Student: The site I'm looking at has a histidine in a loop, just beyond a cysteine. The target is a (4Fe-4S)-binding protein from Gemmatimonadota, possibly one domain of it.

Target sequence: MDETDRLNASAGGCGAPPEPQDRNRAPAGLTREYRSGHVSVLWFAERCIHAADCIRLLPQVFDPERRPWVDVDAADADAIARAVLACPTGALQLGPHPTGPREPVPEGTTVTTVRNGPDFVRGPAEVRDASGGLIREDTRMALCRCGKSAHMPFCDNAHRATRFRDPGAFPAPPAADS

Starting minibinder: SIIRRIRRAIAEGGPEEMRRLAAESRREAYREAREELSPEEYDDFLEYFNMLLARYYEDDEDYDY

In silico complex, binder last:
Amino acid sequence: MDETDRLNASAGGCGAPPEPQDRNRAPAGLTREYRSGHVSVLWFAERCIHAADCIRLLPQVFDPERRPWVDVDAADADAIARAVLACPTGALQLGPHPTGPREPVPEGTTVTTVRNGPDFVRGPAEVRDASGGLIREDTRMALCRCGKSAHMPFCDNAHRATRFRDPGAFPAPPAADS
Amino acid sequence: SIIRRIRRAIAEGGPEEMRRLAAESRREAYREAREELSPEEYDDFLEYFNMLLARYYEDDEDYDY
């Protein structure tokens, strides 16, 4: 029904443009925003699976021993953006900013099975429940493979706690005459 | 109790107590924090606790990320 609603809105003669203009409204599930005059970094703590790329790439910005742990004045906006976009689950994202870098929307979507871990989704995707209701629309997400997440269908790092084991390598499809 | 330790650590017990909780009782700490803390307390817990876990796992060779 959502596809029909989008089509009907454009055809219904209502001239209101689809502009997401409320920059002060927090996205659902947001833990913190770290904002400066050059960048906005959004933190969704429950999406973090401790890949630690942010800490490795920019330890002056992302320091787990500091309160707050993110200091967006410690590096330039492009460096911060590169470190944020390295986060595989979207636990860190670039927020709306009038002059700073914005979260990109890649043209394609891939799903990568990770050894002993989740499926990483990169690119625009919708995750929907069994009734077709939209759960999340995003460009970086991690989906549970271990079956033990408390936030199904998304990874919540339970695969580490339960020591889930799967190499993420799969046999070639069988030959056509099999 | 775990929840009393969490509340104390949030109120400036320091990252050392959160590190101990992460090493000793991480699953139980998440569960009790989600069940017992106010939304604001829970956001503070997540900021501290998740960040210390990132350090705890950073050299784990069992994973490709």

Tutor: That is the target's His50. Bear in mind that every structure and outcome here is computed, not measured. The starting binder, our current lead, has no reliable pose.

Student: Would Y48E+Y57D+E61Y make it a stronger or weaker candidate?

Tutor: Weaker, by prediction. The binder trades tyrosines for acids in helix 3 and the tail loop, and gains a tyrosine further along. Neither version docks convincingly, so contacts cannot say why.

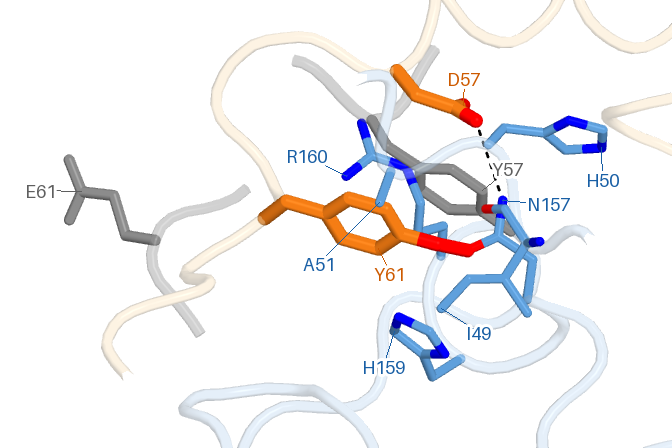
Y57D and E61Y near target His50 and Arg160, old binder overlaid on the new pose, with old side chains gray, new ones orange and target residues blue. Throughout, dashed lines are the polar contacts of just the one model drawn; only those that persist from model to model count as bonds in the text.

Student: Which way does D60N move binding?

Tutor: Downward, as modelled. The tail loses a negative charge, and the pose remains uncertain.

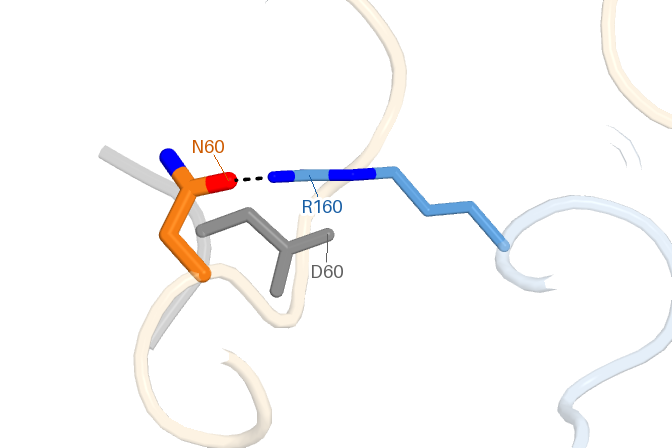
D60N beside target Arg160.

Student: Does R34H+Y63T+Y65F hold on as well as the current lead?

Tutor: No, less well in the prediction. Helix 2 loses an arginine, and the tail loses an aromatic ring and another ring's hydroxyl. There is still no trustworthy interface to interpret.

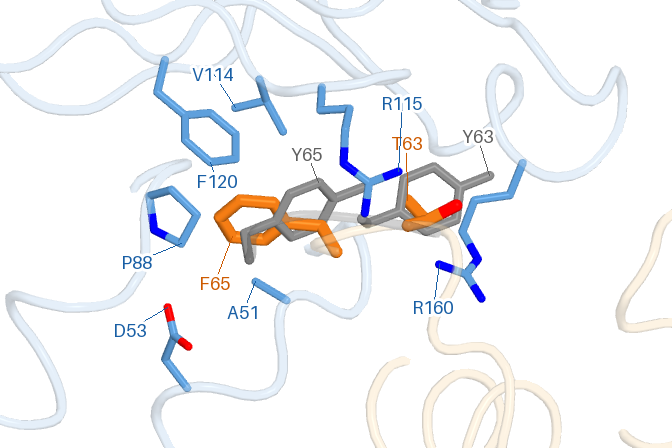
Y63T and Y65F near target Asp53, Phe120 and Arg160.

Student: Would E12I+L46I bind more weakly or more strongly?

Tutor: More weakly, the model suggests. Isoleucines enter helices 1 and 3, but the binder's placement stays unresolved.

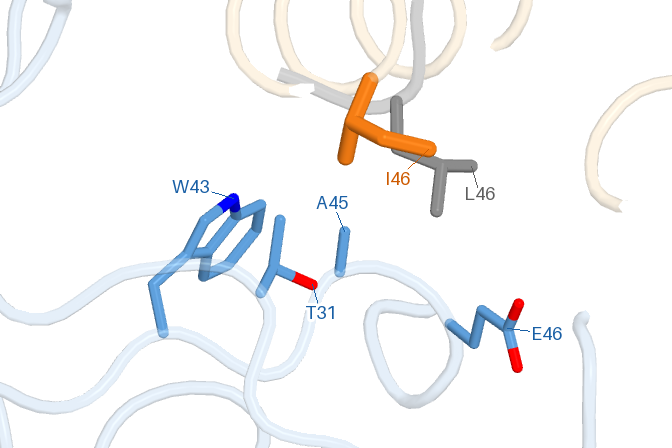
L46I among target Thr31, Trp43, Ala45 and Glu46.

Student: If we swap in I10D, does anything change?

Tutor: Yes, it is predicted to hold better, and becomes the current lead. A credible pose appears, yet the binder's Asp10, in helix 1, makes no lasting target contact. The effect is presumably indirect.

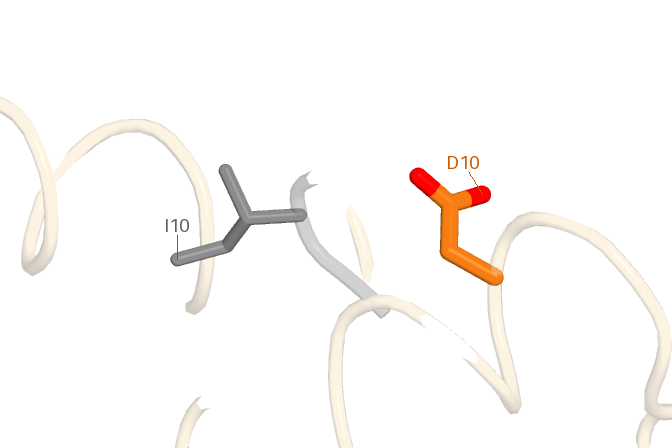
I10D, old binder overlaid on the new pose, with no target residue close enough to draw.

Student: Is D60E+E61F a stronger or weaker candidate?

Tutor: Much weaker, computationally. In the current lead's tail, Asp60 grazes target Arg160, and Glu61 makes a backbone hydrogen bond to target Arg115. The variant has no dependable pose. Losing an acid near these arginines may matter, but the substitutions cannot be separated.

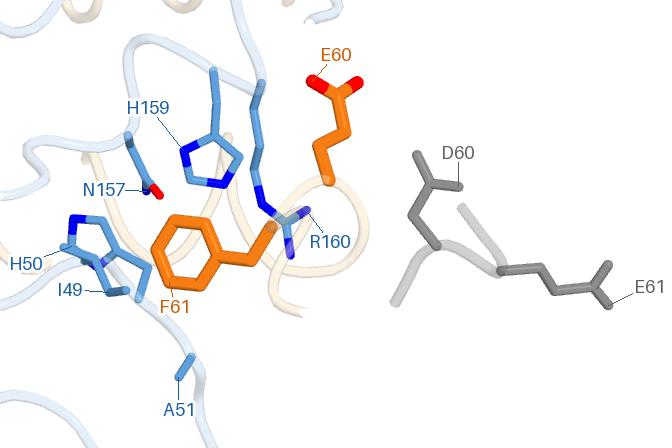
D60E and E61F overlaid on the earlier pose, near target His50, His159 and Arg160.

Student: What direction does A22F take us?

Tutor: Predicted binding falls. Neither side chain at this helix 2 position steadily touches the target, but binder Asn50 leaves target His50, and binder Met51 leaves target Trp69. Perhaps the bulky ring disturbs how the helices sit together.

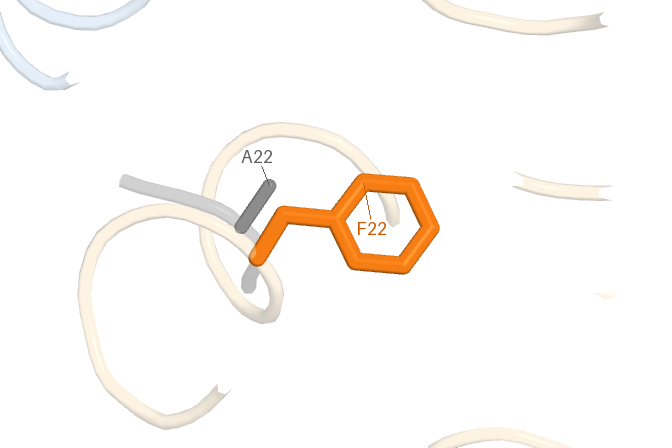
A22F, with no target residue close enough to draw.

Student: Does L53F+D64N keep its hold?

Tutor: No, the modelled hold is far poorer. The binder's Leu53, in helix 3, rests on target His50, and its Asp64 forms a salt bridge with target Arg115. With a larger ring and a neutral amide there, the pose becomes unreliable. Crowding or lost charge could contribute.

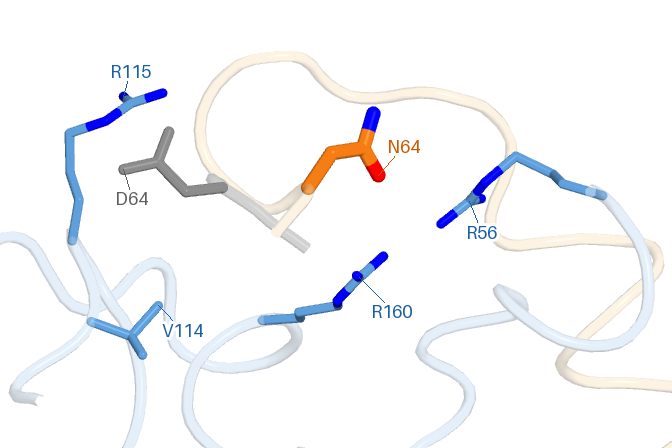
D64N near target Val114, Arg115 and Arg160.

Student: Is D43Q+A54H weaker or stronger?

Tutor: Predicted to be much stronger, so it becomes the current lead. Both sit in helix 3. Where binder Asp43 lay against target Thr31, glutamine hydrogen-bonds to that residue's backbone and packs against target Arg32. Binder Ala54 only brushed target His50 and Pro64, whereas histidine settles against target Ile55 and Pro64.

Longer side chains plausibly fill gaps, though neither earns the credit alone. The gain comes despite binder Asp44 losing its salt bridge to target Arg32.

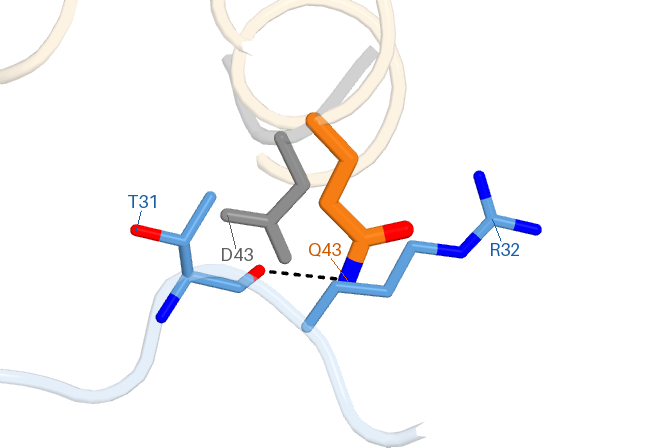
D43Q beside target Thr31 and Arg32, old binder overlaid on the new pose.

Student: Does swapping in R26F alter the hold?

Tutor: Yes, the model has it slipping. From helix 2, binder Arg26 hydrogen-bonds to the backbones of target Cys48 and Asp156. Phenylalanine has no side-chain donor and keeps no stable contact, which probably explains the loss.

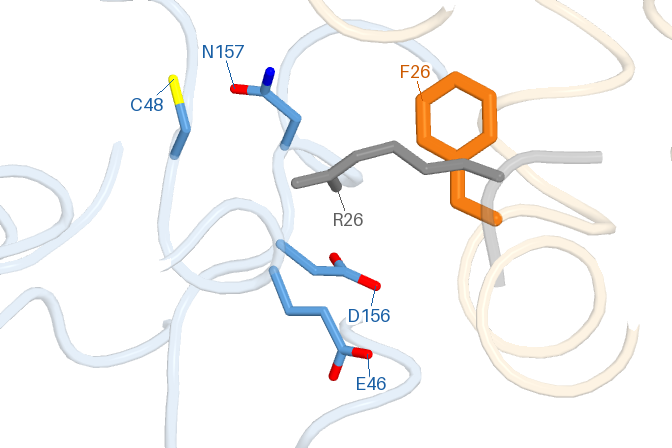
R26F near target Glu46, Cys48, Asp156 and Asn157.

Student: Would H54R+Y57W be a stronger or weaker candidate?

Tutor: Weaker, it seems from the model. Binder Arg54 still meets target Ile55 and Pro64, and binder Trp57, like the tyrosine, meets target His50, Asn157 and Arg160. The unchanged partners leave the decline unexplained.

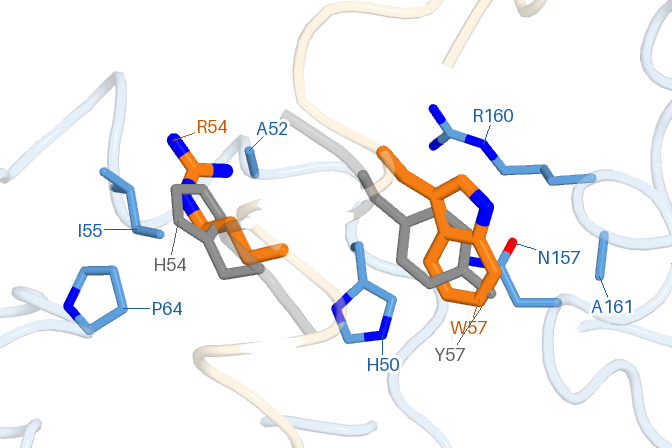
H54R and Y57W among target His50, Ile55, Pro64, Asn157 and Arg160.

Student: Which way does L46A+E61P+D62E go?

Tutor: Upward in predicted binding, making it the current lead. In helix 3, binder Leu46 touched target Thr31, Trp43 and Ala45, while alanine keeps only Trp43. In the tail, Pro61 makes a backbone hydrogen bond to target Arg115, where Glu61 had no steady partner by this stage. Binder Glu62 keeps the aspartate's backbone bond to target Arg115 and salt bridge to Arg165, and adds a backbone bond to Asn116.

The pose also shifts, bringing binder Tyr30 onto target Ala45 and binder His54 onto target His50. A smaller helix residue and a stiffer tail might allow better seating, but their shares are unknown.

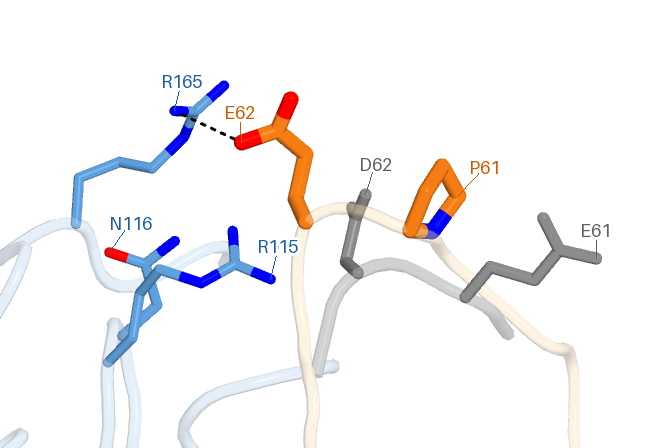
E61P and D62E beside target Arg115, Asn116 and Arg165.

Student: Does R26Y+L53I hold on just as well?

Tutor: No, less well, as computed. Binder Arg26 now bonds to the backbones of target Glu46 and Cys48. Tyrosine keeps the Cys48 bond and reaches target His50 and Asn157, but drops Glu46. Binder Ile53 touches target His50 as leucine did. Meanwhile, binder Arg27 and Tyr63 lose hydrogen bonds to the target's backbone. Arginine may be the better anchor, though the isoleucine could also be responsible.

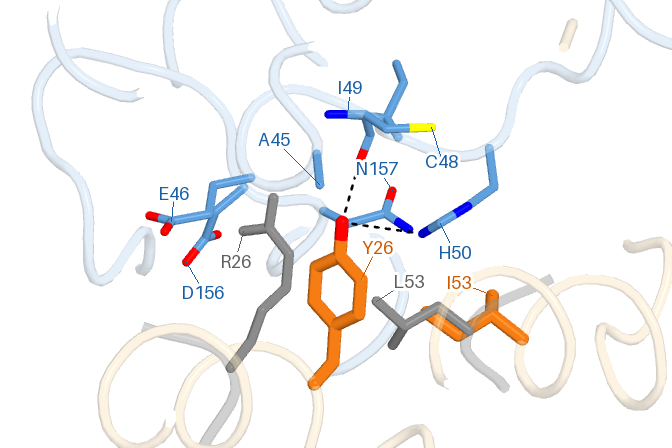
R26Y and L53I near target Glu46, Cys48, His50 and Asn157.

Student: Would D64A bind more weakly or more strongly?

Tutor: Probably neither; the predictions are roughly equal, and the current lead stays. The tail loses its salt bridge to target Arg115, while binder Arg34 and Tyr63 pick up hydrogen bonds elsewhere. That bridge looks dispensable here, which cautions against blaming D64N alone for the earlier drop.

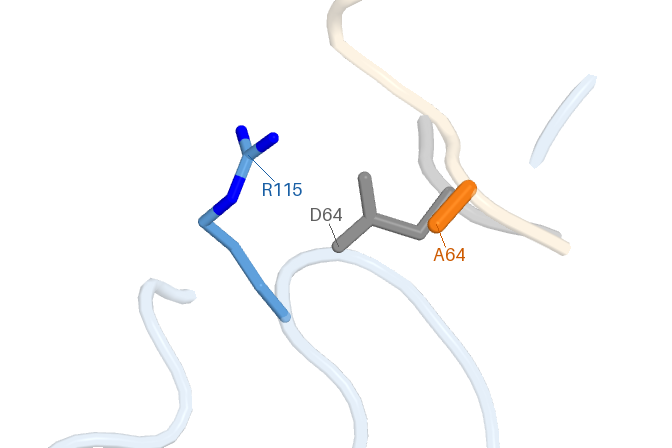
D64A beside target Arg115.

Student: What if we swap in Y30S+L53I?

Tutor: It loses a great deal of predicted hold. Binder Tyr30, in helix 2, covers target Ala45 and Glu46, while serine reaches only Glu46. Binder Ile53 again touches target His50, and binder Tyr65 comes off target Val114. The other Ile53 variant fell less, which hints that the ring matters without isolating it.

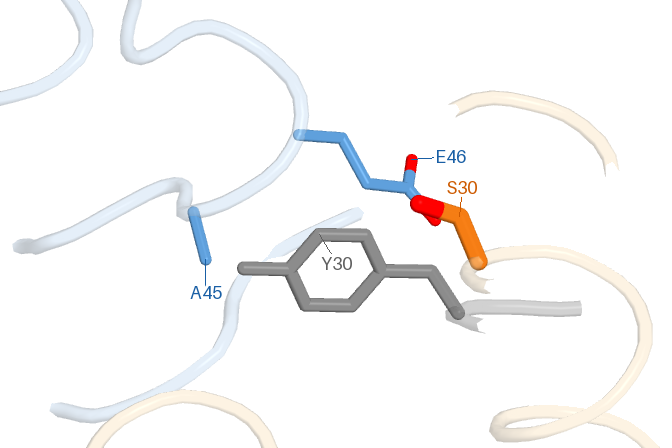
Y30S beside target Ala45 and Glu46.

Student: Is R34H+E47D+Y57L a stronger or weaker candidate?

Tutor: Weaker, according to the model. In helix 2, binder His34 offers target Glu46 a hydrogen bond in place of arginine's salt bridge. In helix 3, binder Asp47 keeps the glutamate's links to target Arg32 and Tyr34 and gains a hydrogen bond to Trp43. However, it loses target Arg67, Pro68 and the backbone bond to Trp69. Binder Leu57 still touches target Arg160, but gives up tyrosine's hydrogen bond there and its contact with target His50. Shorter reach is a plausible common cause.

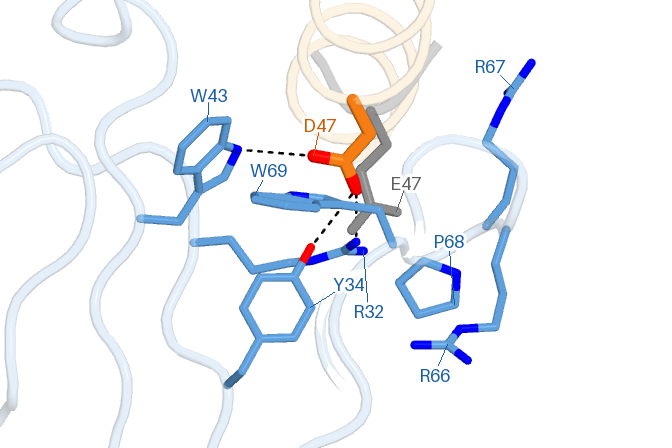
E47D among target Arg32, Tyr34, Trp43, Arg67, Pro68 and Trp69.

Student: Which design comes out best overall?

Tutor: The one carrying I10D+D43Q+L46A+A54H+E61P+D62E. Its predicted binding is far better than the start's, and its modelled interface is confident.

Final sequence: SIIRRIRRADAEGGPEEMRRLAAESRREAYREAREELSPEEYQDFAEYFNMLLHRYYEDDPEYDY

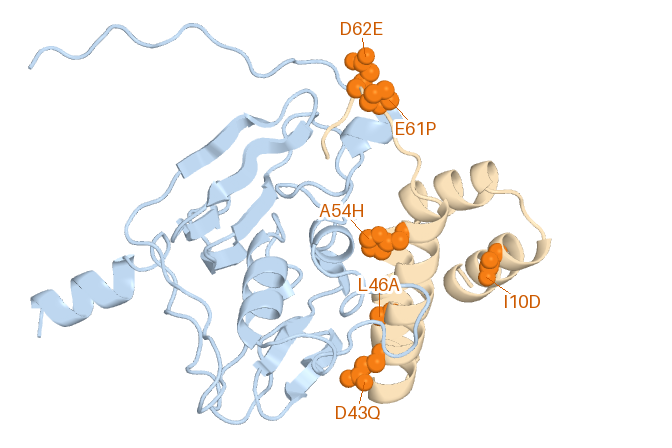
The final complex, with the target pale blue, the binder pale orange and side chains that differ from the start as orange spheres.

Student: So what does this target want from a binder?

Tutor: On helix 2, the predictions favor Arg26 bonding to the target's backbone, Tyr30 over target Ala45, and Arg34 paired with target Glu46. On helix 3, they favor Gln43 by target Thr31, a small Ala46 against target Trp43, and a long acid, Glu47, reaching target Arg32 and Trp69. Binder Leu53, His54 and Tyr57 gather around target His50.

In the tail, they favor Pro61 and Glu62 along target Arg115, Asn116 and Arg165. Binder Tyr63 lies against target His159 and Arg160, and binder Tyr65 against target Pro88 and Phe120. The binder's Asp10 helps from outside the interface, while its Asp64 appears optional.

They disfavor phenylalanine at binder positions 22 and 26, and combinations that shorten the side chains at 30, 47 or 57. Since most substitutions come in groups, many of these individual preferences remain inferences.